Target, a bacterial 6-carboxy-5,6,7,8-tetrahydropterin synthase: MFIISVKIEFSAAHRIKGYKGNCSQFHGHNYKVEVNVKADEVNKIGMCVDFRKLSKISKNVISYLDHKNLNDVPLFKKNNPTAESIAKFIYEKIKQQLKGALSLYSVKVWETDKYAVTYSENKVNSEE

Starting binder, a nanobody of 123 residues: QVQLQESGGGLVQAGSSLRLACAATGSTSSLDSMGWYRQAPGKQRGMVAIIFSDGQAGYADSVKGRFTISRDNAKNTVYLQMNSLKPEDTATYYCHARKRLSPYDPYDFADYWGQGTQVTVSS

Structure prediction before any mutation:
């Protein structure tokens, strides 16, 4: 099994409406996004996927978020635009645009250089 | 259809201030957001500050409290007041504007970029 990855970036602003009773401040982030697809086999030239196709689809999806107030994006009107919900949104939109042509494995979103969230529909064994 | 012109860059010492300006001309109705981005050598272009049509402004953590974005609606100009400049603020600063192309489709937009203005902060 192969995992094929593309990294892309976008910049956006948001506020997180909080449970602490104080206003969450509006602030900006430079997000890094890693899109992972799985492949079990290679084609005739030894390639699992065309990186340019995956990158193009991923950039199209990122354009929905880039340069925006994320609180105004329709899917985030009822949900805070957290790294978790951003990762899920990106995953679901890429999956729709792939239309089954590639097997989407996961989407990872870095909110900072140190903190990231990965979203996948695959169940992960949590026995540690 | 929208032209952006940056000005106000230069060479300054650490601790100094600069004020960048970006004038928008052409078809400037329906501008949804304007902002400042920067790119240092070997780095990706990153957002510094964004101001939206409702007046809300967002800042990257690295500049919060030091930089202020503002706009002059009569002149279609946005400003970046940069205080307490540090050597790590050295970059080419680009103005960005996003124009809404349809009131009915939040994904129908166009992006415009300026040519950039150099800011160099020496120790």

The site spanned strands, loops and a helix of the target. In the starting design, the binder's framework residues Y37 and M47 lay against the strands around target S11 and G28. CDR2 covered target F26 and its neighbors, while CDR3 reached toward the helix bearing target Y64. Several binder side chains gathered around target H67, in a loop.

Residues are numbered sequentially along each chain, not by an antibody scheme. All structures and binding outcomes here were computed, and none was measured in an assay.

## Variant 1: A57F, P106L and Y107G

Introduced together, A57F in CDR2 and P106L and Y107G in CDR3 were a large setback for predicted binding. Originally, A57 grazed target F26, the P106 backbone hydrogen-bonded to target K68, and Y107 rested against target Y64. The mutant could not be placed reliably on the target. Losing an aromatic ring and loosening CDR3 may have mattered, but no single mutation can be blamed.

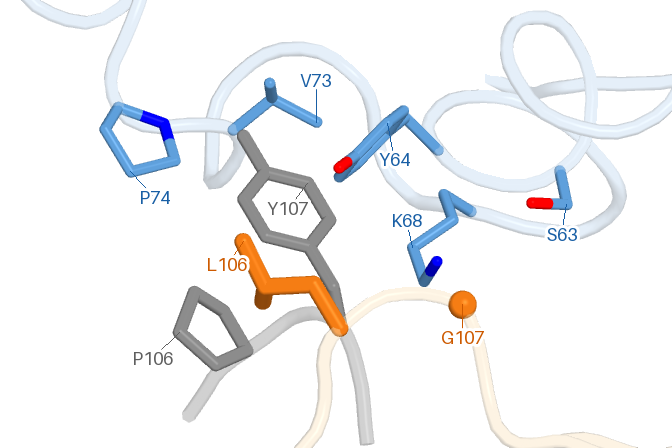
Y107G and P106L near target Y64, K68 and P74, with old side chains in gray, new ones in orange and target residues in blue. Dashes in these pictures mark polar contacts in a single prediction; the description keeps to bonds found in a majority of the models.

## Variant 2: T28I

Binding was modelled for T28I, which neither helped nor hurt appreciably. Neither threonine nor isoleucine at this CDR1 position kept a lasting contact with the target, so the added hydrophobic surface presumably had nothing to bury itself against. T28 stayed.

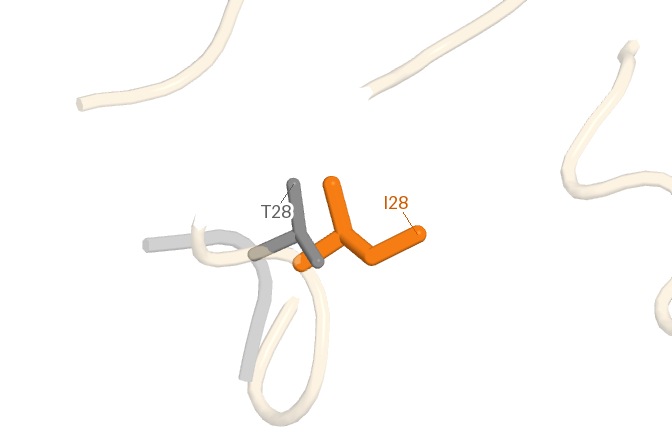
T28I, with no target residue close enough to be drawn.

## Variant 3: Y59S

The Y59S mutant was predicted to bind more tightly than the starting design. This CDR2 position formed a backbone-to-backbone hydrogen bond with target G28, and serine preserved it. Such a bond needs no aromatic ring, which may be why tyrosine was dispensable. The contacts do not explain the gain, however, and binder F109 even lost touch with target S63. Y59S became the best design so far.

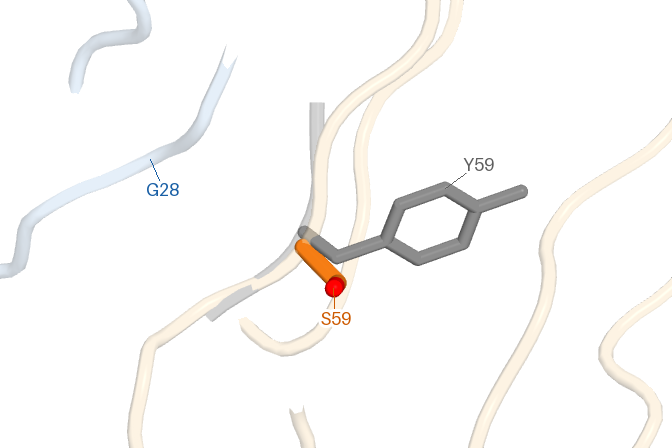
Y59S beside target G28.

## Variant 4: F109Y

Added to that design, F109Y was a roughly neutral change for predicted binding. Both CDR3 rings lay against target K68, whose long side chain offers a greasy surface below its charge. The new hydroxyl found no hydrogen-bond partner on the target. Binder I50 picked up contact with target H67, but the mutation was not kept.

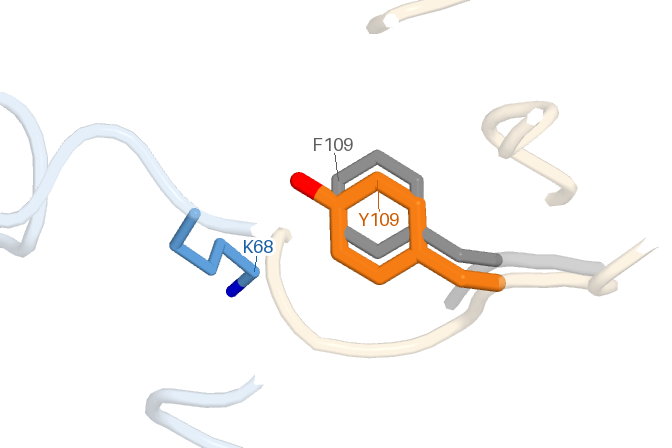
F109Y beside target K68.

## Variant 5: A57P

Binding was computed for A57P, which hurt it. Proline brushed target F26 just as alanine had. Elsewhere, binder I50 gained contact with target H67, but binder F52 came away from F26. Proline restricts the backbone and removes an amide hydrogen, so it may have disturbed the way CDR2 presented its other side chains.

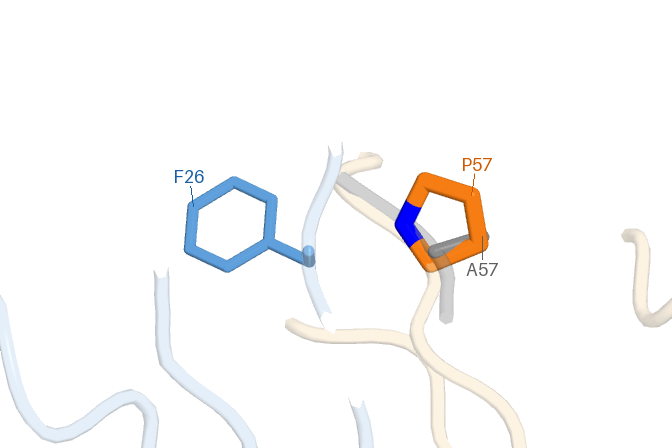
A57P near target F26.

## Variant 6: R98N

The R98N mutant was expected to bind more strongly than the best design so far. In CDR3, R98 had leaned on target H67 and hydrogen-bonded to the backbone of target D66, but it also held a positive charge near target K68. Asparagine kept the H67 contact and shed that likely repulsion.

The hydrogen bond to D66 went, as did the one from binder P106 to K68. In exchange, target H67 gained a backbone hydrogen bond from binder S33, a hydrogen bond with binder H96 and contact with binder I50. Charge relief and a closer fit could both have contributed. R98N was carried forward with Y59S.

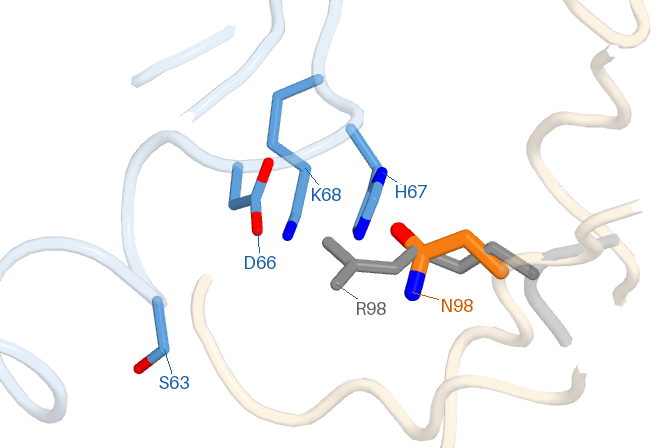
R98N among target S63, D66, H67 and K68.

## Variant 7: Q56W

In this binder, Q56W was a severe setback for predicted binding. The CDR2 glutamine had hydrogen-bonded to target R15 while lying against target F26. With tryptophan, no dependable binding arrangement emerged. Its bulky ring cannot accept a hydrogen bond as the glutamine amide does, and may not have fitted the space.

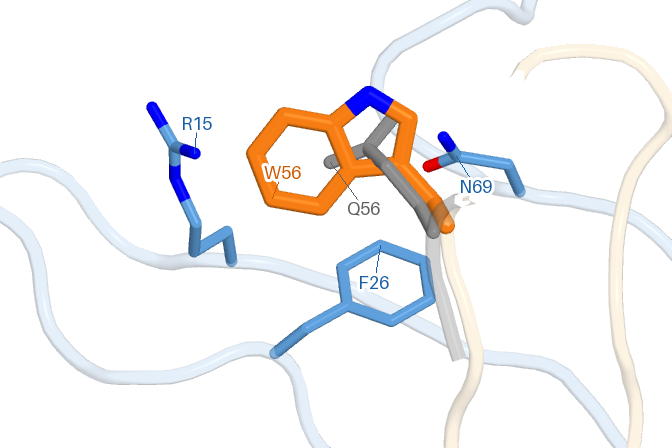
Q56W near target R15, F26 and N69.

## Variant 8: S33Y, F52P and A57K

Binding was modelled for S33Y, F52P and A57K together, which hurt it badly. In CDR1, Y33 kept serine's hydrogen bond to the target H67 backbone and spread over target A13, F26 and N69. In CDR2, F52 had touched those residues and target K68, whereas proline reached only F26. K57 merely skimmed F26.

The binder shifted, and its D32 hydrogen-bonded to target N69 but approached the like-charged target D72. Binder Y37 lost its hydrogen bond to H67, while binder M47 and I50 left target H29 and H67, respectively. The new tyrosine contacts apparently could not offset the combined disruption.

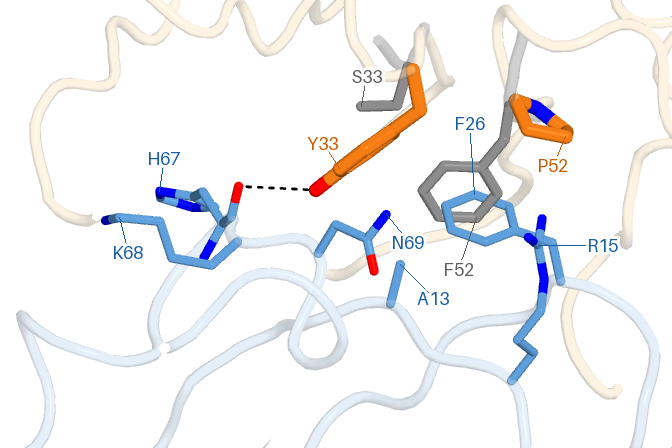
F52P and S33Y near target A13, F26, H67, K68 and N69, with the old binder laid onto the new pose.

## Variant 9: S33G, Y104D and F109Y

The mutant carrying S33G, Y104D and F109Y was predicted to bind more tightly than the best design so far. Glycine gave up the hydrogen bond from S33 to the target H67 backbone, and binder N98 now bonded to that backbone instead of resting against the residue. Binder I50's contact and H96's hydrogen bond with H67 also disappeared.

Position 104 in CDR3 had no persistent target contact before or after, and Y109 lay against target K68 as phenylalanine had. F109Y alone had been neutral on an earlier design, but the contacts do not reveal what produced this gain. All three mutations were kept.

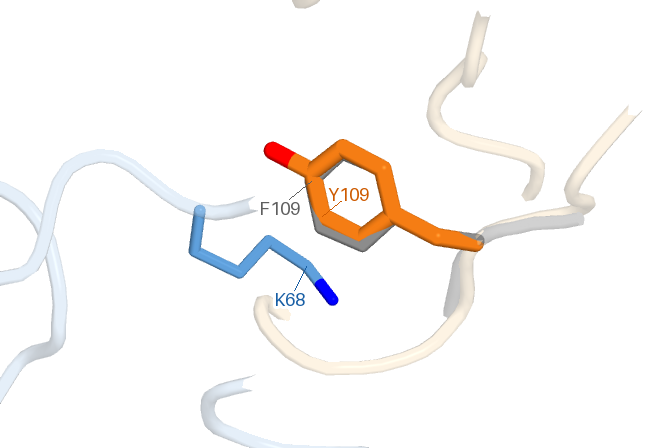
F109Y next to target K68.

## Variant 10: F52E

Introduced into the updated binder, F52E was a major setback for predicted binding. The phenylalanine had nestled against target F26, K68 and N69. Glutamate retained only N69 and put a negative charge near target D72, probably adding repulsion to the loss of packing. Binder I50 reached target F26 and binder Y107 reached target V73, but the Y37 hydrogen bond to target H67 and the M47 contact with target H29 were lost.

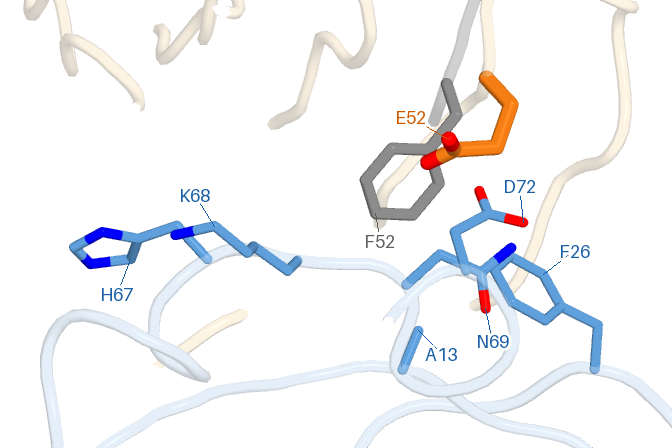
F52E near target F26, K68, N69 and D72.

## Variant 11: F52T

Binding was computed for F52T, which hurt it greatly. Threonine still touched target F26 but fell short of target K68 and N69. Since it carries no charge, the result suggests that losing the ring's coverage was costly even without repulsion.

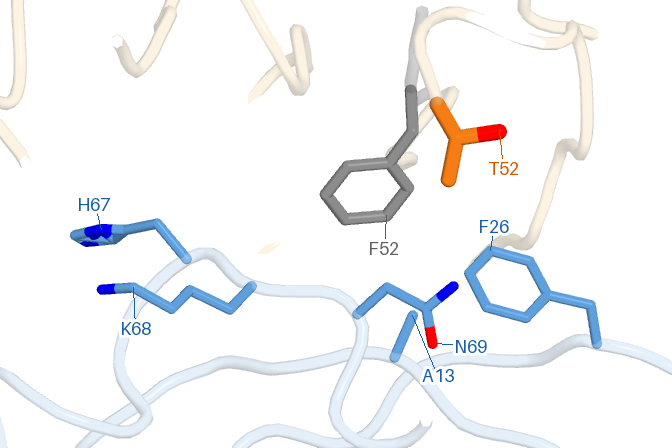
F52T near target F26, K68 and N69.

## Variant 12: A57P

The A57P mutant, now built on the newer design, was expected to bind much more weakly than the best design so far. Position 57 again only brushed target F26. Binder F52 gained contact with target A13, but binder Q56 lost its hydrogen bond to target R15. In both backgrounds, proline cost another CDR2 residue an interaction, consistent with a distorted loop.

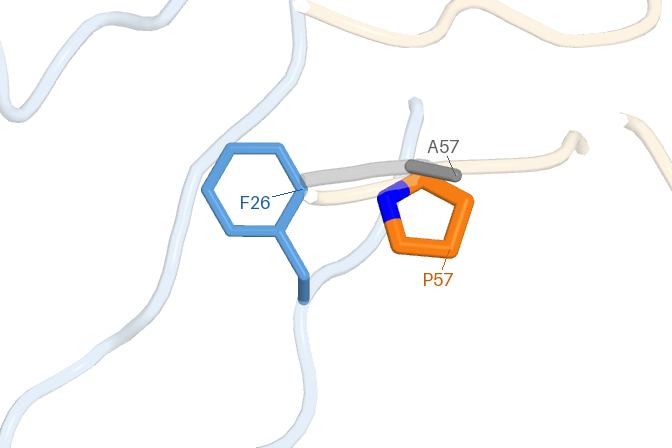
A57P beside target F26.

## Variant 13: F52L

In this binder, F52L was a large setback for predicted binding. Leucine held on to target F26 but not K68 or N69. Binder Y107 gained contact with target V73, while Y37 lost its hydrogen bond to target H67 and binder D32 neared the like-charged target D72. Hydrophobicity alone seemed insufficient without phenylalanine's reach and flat face.

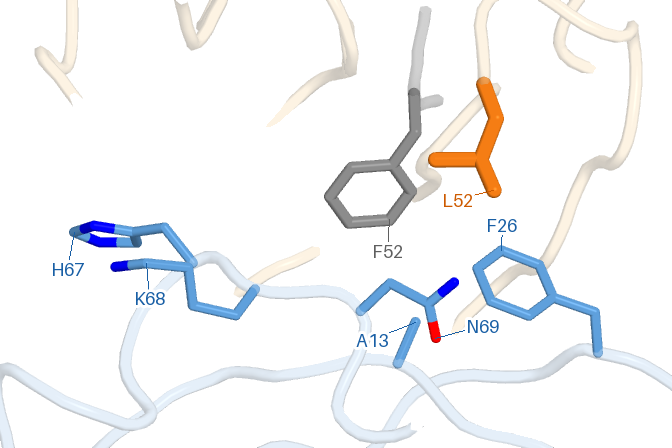
F52L near target F26, K68 and N69.

## Variant 14: Y109L

Binding was modelled for Y109L, which hurt it sharply. Leucine still touched target K68, although the hydrogen bond between binder Q56 and target R15 vanished. The local contacts do not explain so large a drop. Because phenylalanine and tyrosine had behaved alike here, an aromatic face may suit the lysine better or help support CDR3.

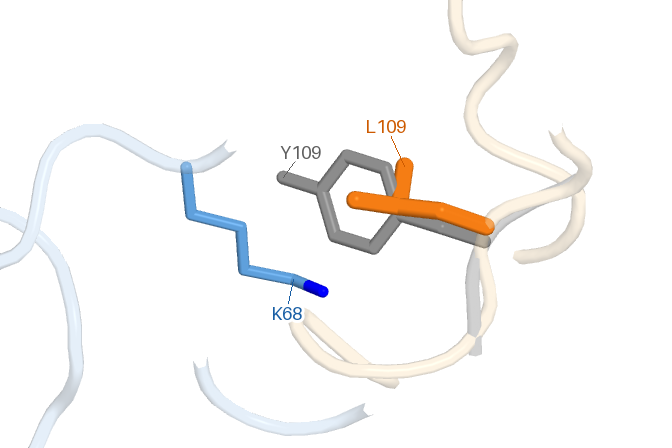
Y109L beside target K68.

## Variant 15: F52M, Y107R and Y109A

The mutant with F52M, Y107R and Y109A was predicted to bind less tightly than the best design so far. M52 kept target F26 and N69, but both it and A109 lost target K68. Y107 had lain against target Y64 and P74. Arginine left P74, settled against target S63 and Y64, and hydrogen-bonded to target N60 and Y64.

The binder shifted, adding a backbone hydrogen bond from M47 to target S11 and contact between I50 and target F26. It lost the links from Y37 to target H67, M47 to target H29 and Q56 to target R15, and its D32 approached target D72. Arginine's new bonds may have softened the damage, but its effect was not isolated.

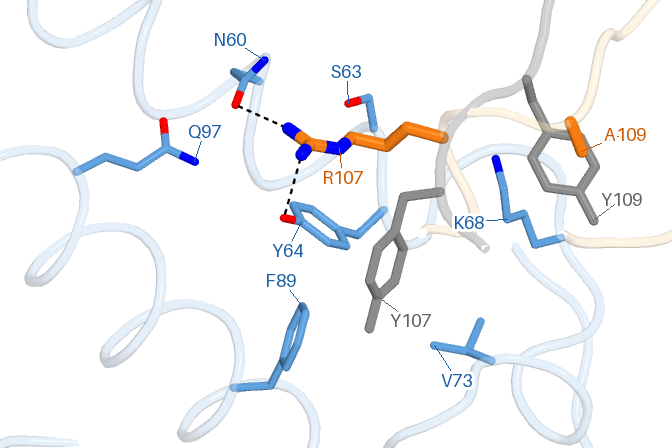
Y107R and Y109A near target N60, S63, Y64 and K68.

## Variant 16: F52M, S59T and Y107W

Together, F52M, S59T and Y107W were a heavy setback for predicted binding. M52 again missed target K68, and T59 preserved the backbone bond to target G28. W107 kept target Y64 and P74 and extended to V73 and F89, while binder M47 and I50 reached target A12 and A13, respectively.

As in variant 15, Y37 lost its bond to target H67, M47 left target H29, Q56 released target R15 and binder D32 neared target D72. The shared F52M is a plausible cause, though it was never tried alone.

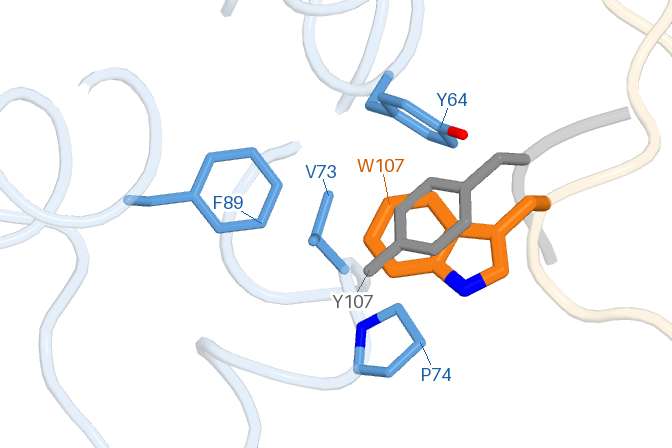
Y107W among target Y64, V73, P74 and F89.

## Variant 17: H96A

Binding was computed for H96A, which hurt it severely. At the base of CDR3, H96 had pressed against target H67, and the alanine mutant had no trustworthy placement on the target. Removing the ring probably left a gap among the binder residues cradling H67.

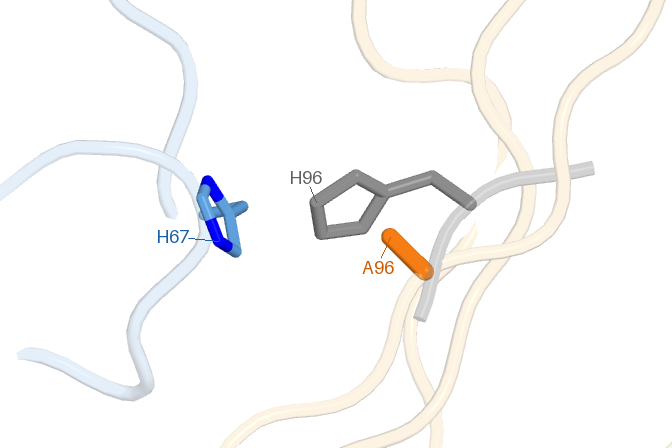
H96A beside target H67.

## Variant 18: F52H

The F52H mutant was expected to bind far more weakly than the best design so far. Histidine touched target N69 and hydrogen-bonded to target D72, but abandoned target F26 and K68. Binder I50 and Y107 reached target A13 and F89, respectively, while binder D32 drew near D72. A smaller, polar ring seemed a poor substitute for phenylalanine, even with a new hydrogen bond.

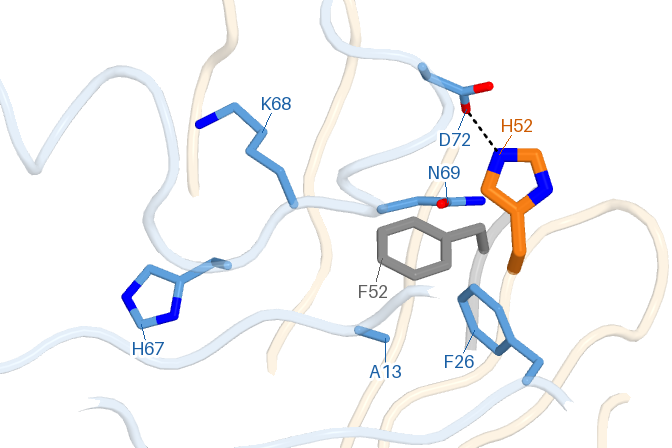
F52H near target F26, K68, N69 and D72.

## What this target wants

The best design overall was variant 9, carrying S33G, Y59S, R98N, Y104D and F109Y. It had a confidently modelled interface and was predicted to bind far better than the start.

Final sequence: QVQLQESGGGLVQAGSSLRLACAATGSTSSLDGMGWYRQAPGKQRGMVAIIFSDGQAGSADSVKGRFTISRDNAKNTVYLQMNSLKPEDTATYYCHANKRLSPDDPYDYADYWGQGTQVTVSS

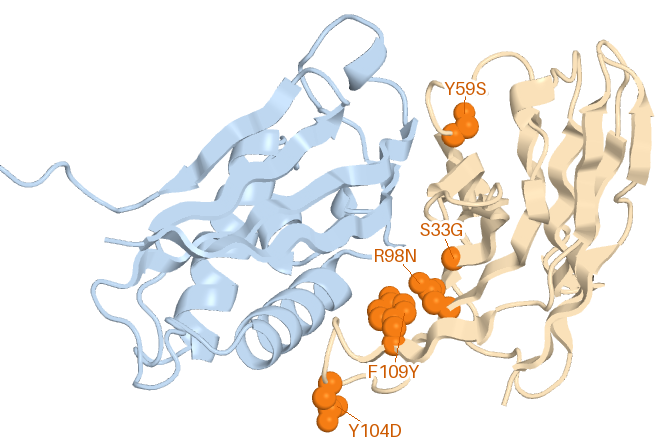
The final complex, with the target in pale blue, the binder in pale orange and side chains that differ from the start as orange spheres.

The predictions favor surrounding target H67 with rings, here the binder's Y37, H96 and W113, of which only H96 was varied. At binder position 98, they prefer neutral asparagine, which can hydrogen-bond to the H67 backbone, over a positive arginine near target K68.

In CDR2, they favor phenylalanine at 52 to span target F26, K68 and N69, glutamine at 56 to reach target R15, and alanine over proline at 57. Serine suffices at 59, where the backbone binds target G28 alongside binder M47's contacts with the strands. In CDR3, they favor an aromatic residue at 109 against target K68. Binder P106 and Y107 covered the target's Y64 and P74 patch, though neither was changed alone.

The changes to avoid, by these predictions, are smaller or more polar residues at 52, tryptophan at 56, alanine at 96, leucine at 109 and probably negative charge near target D72. New contacts elsewhere did not make up for losing these central interactions in the modelled complexes.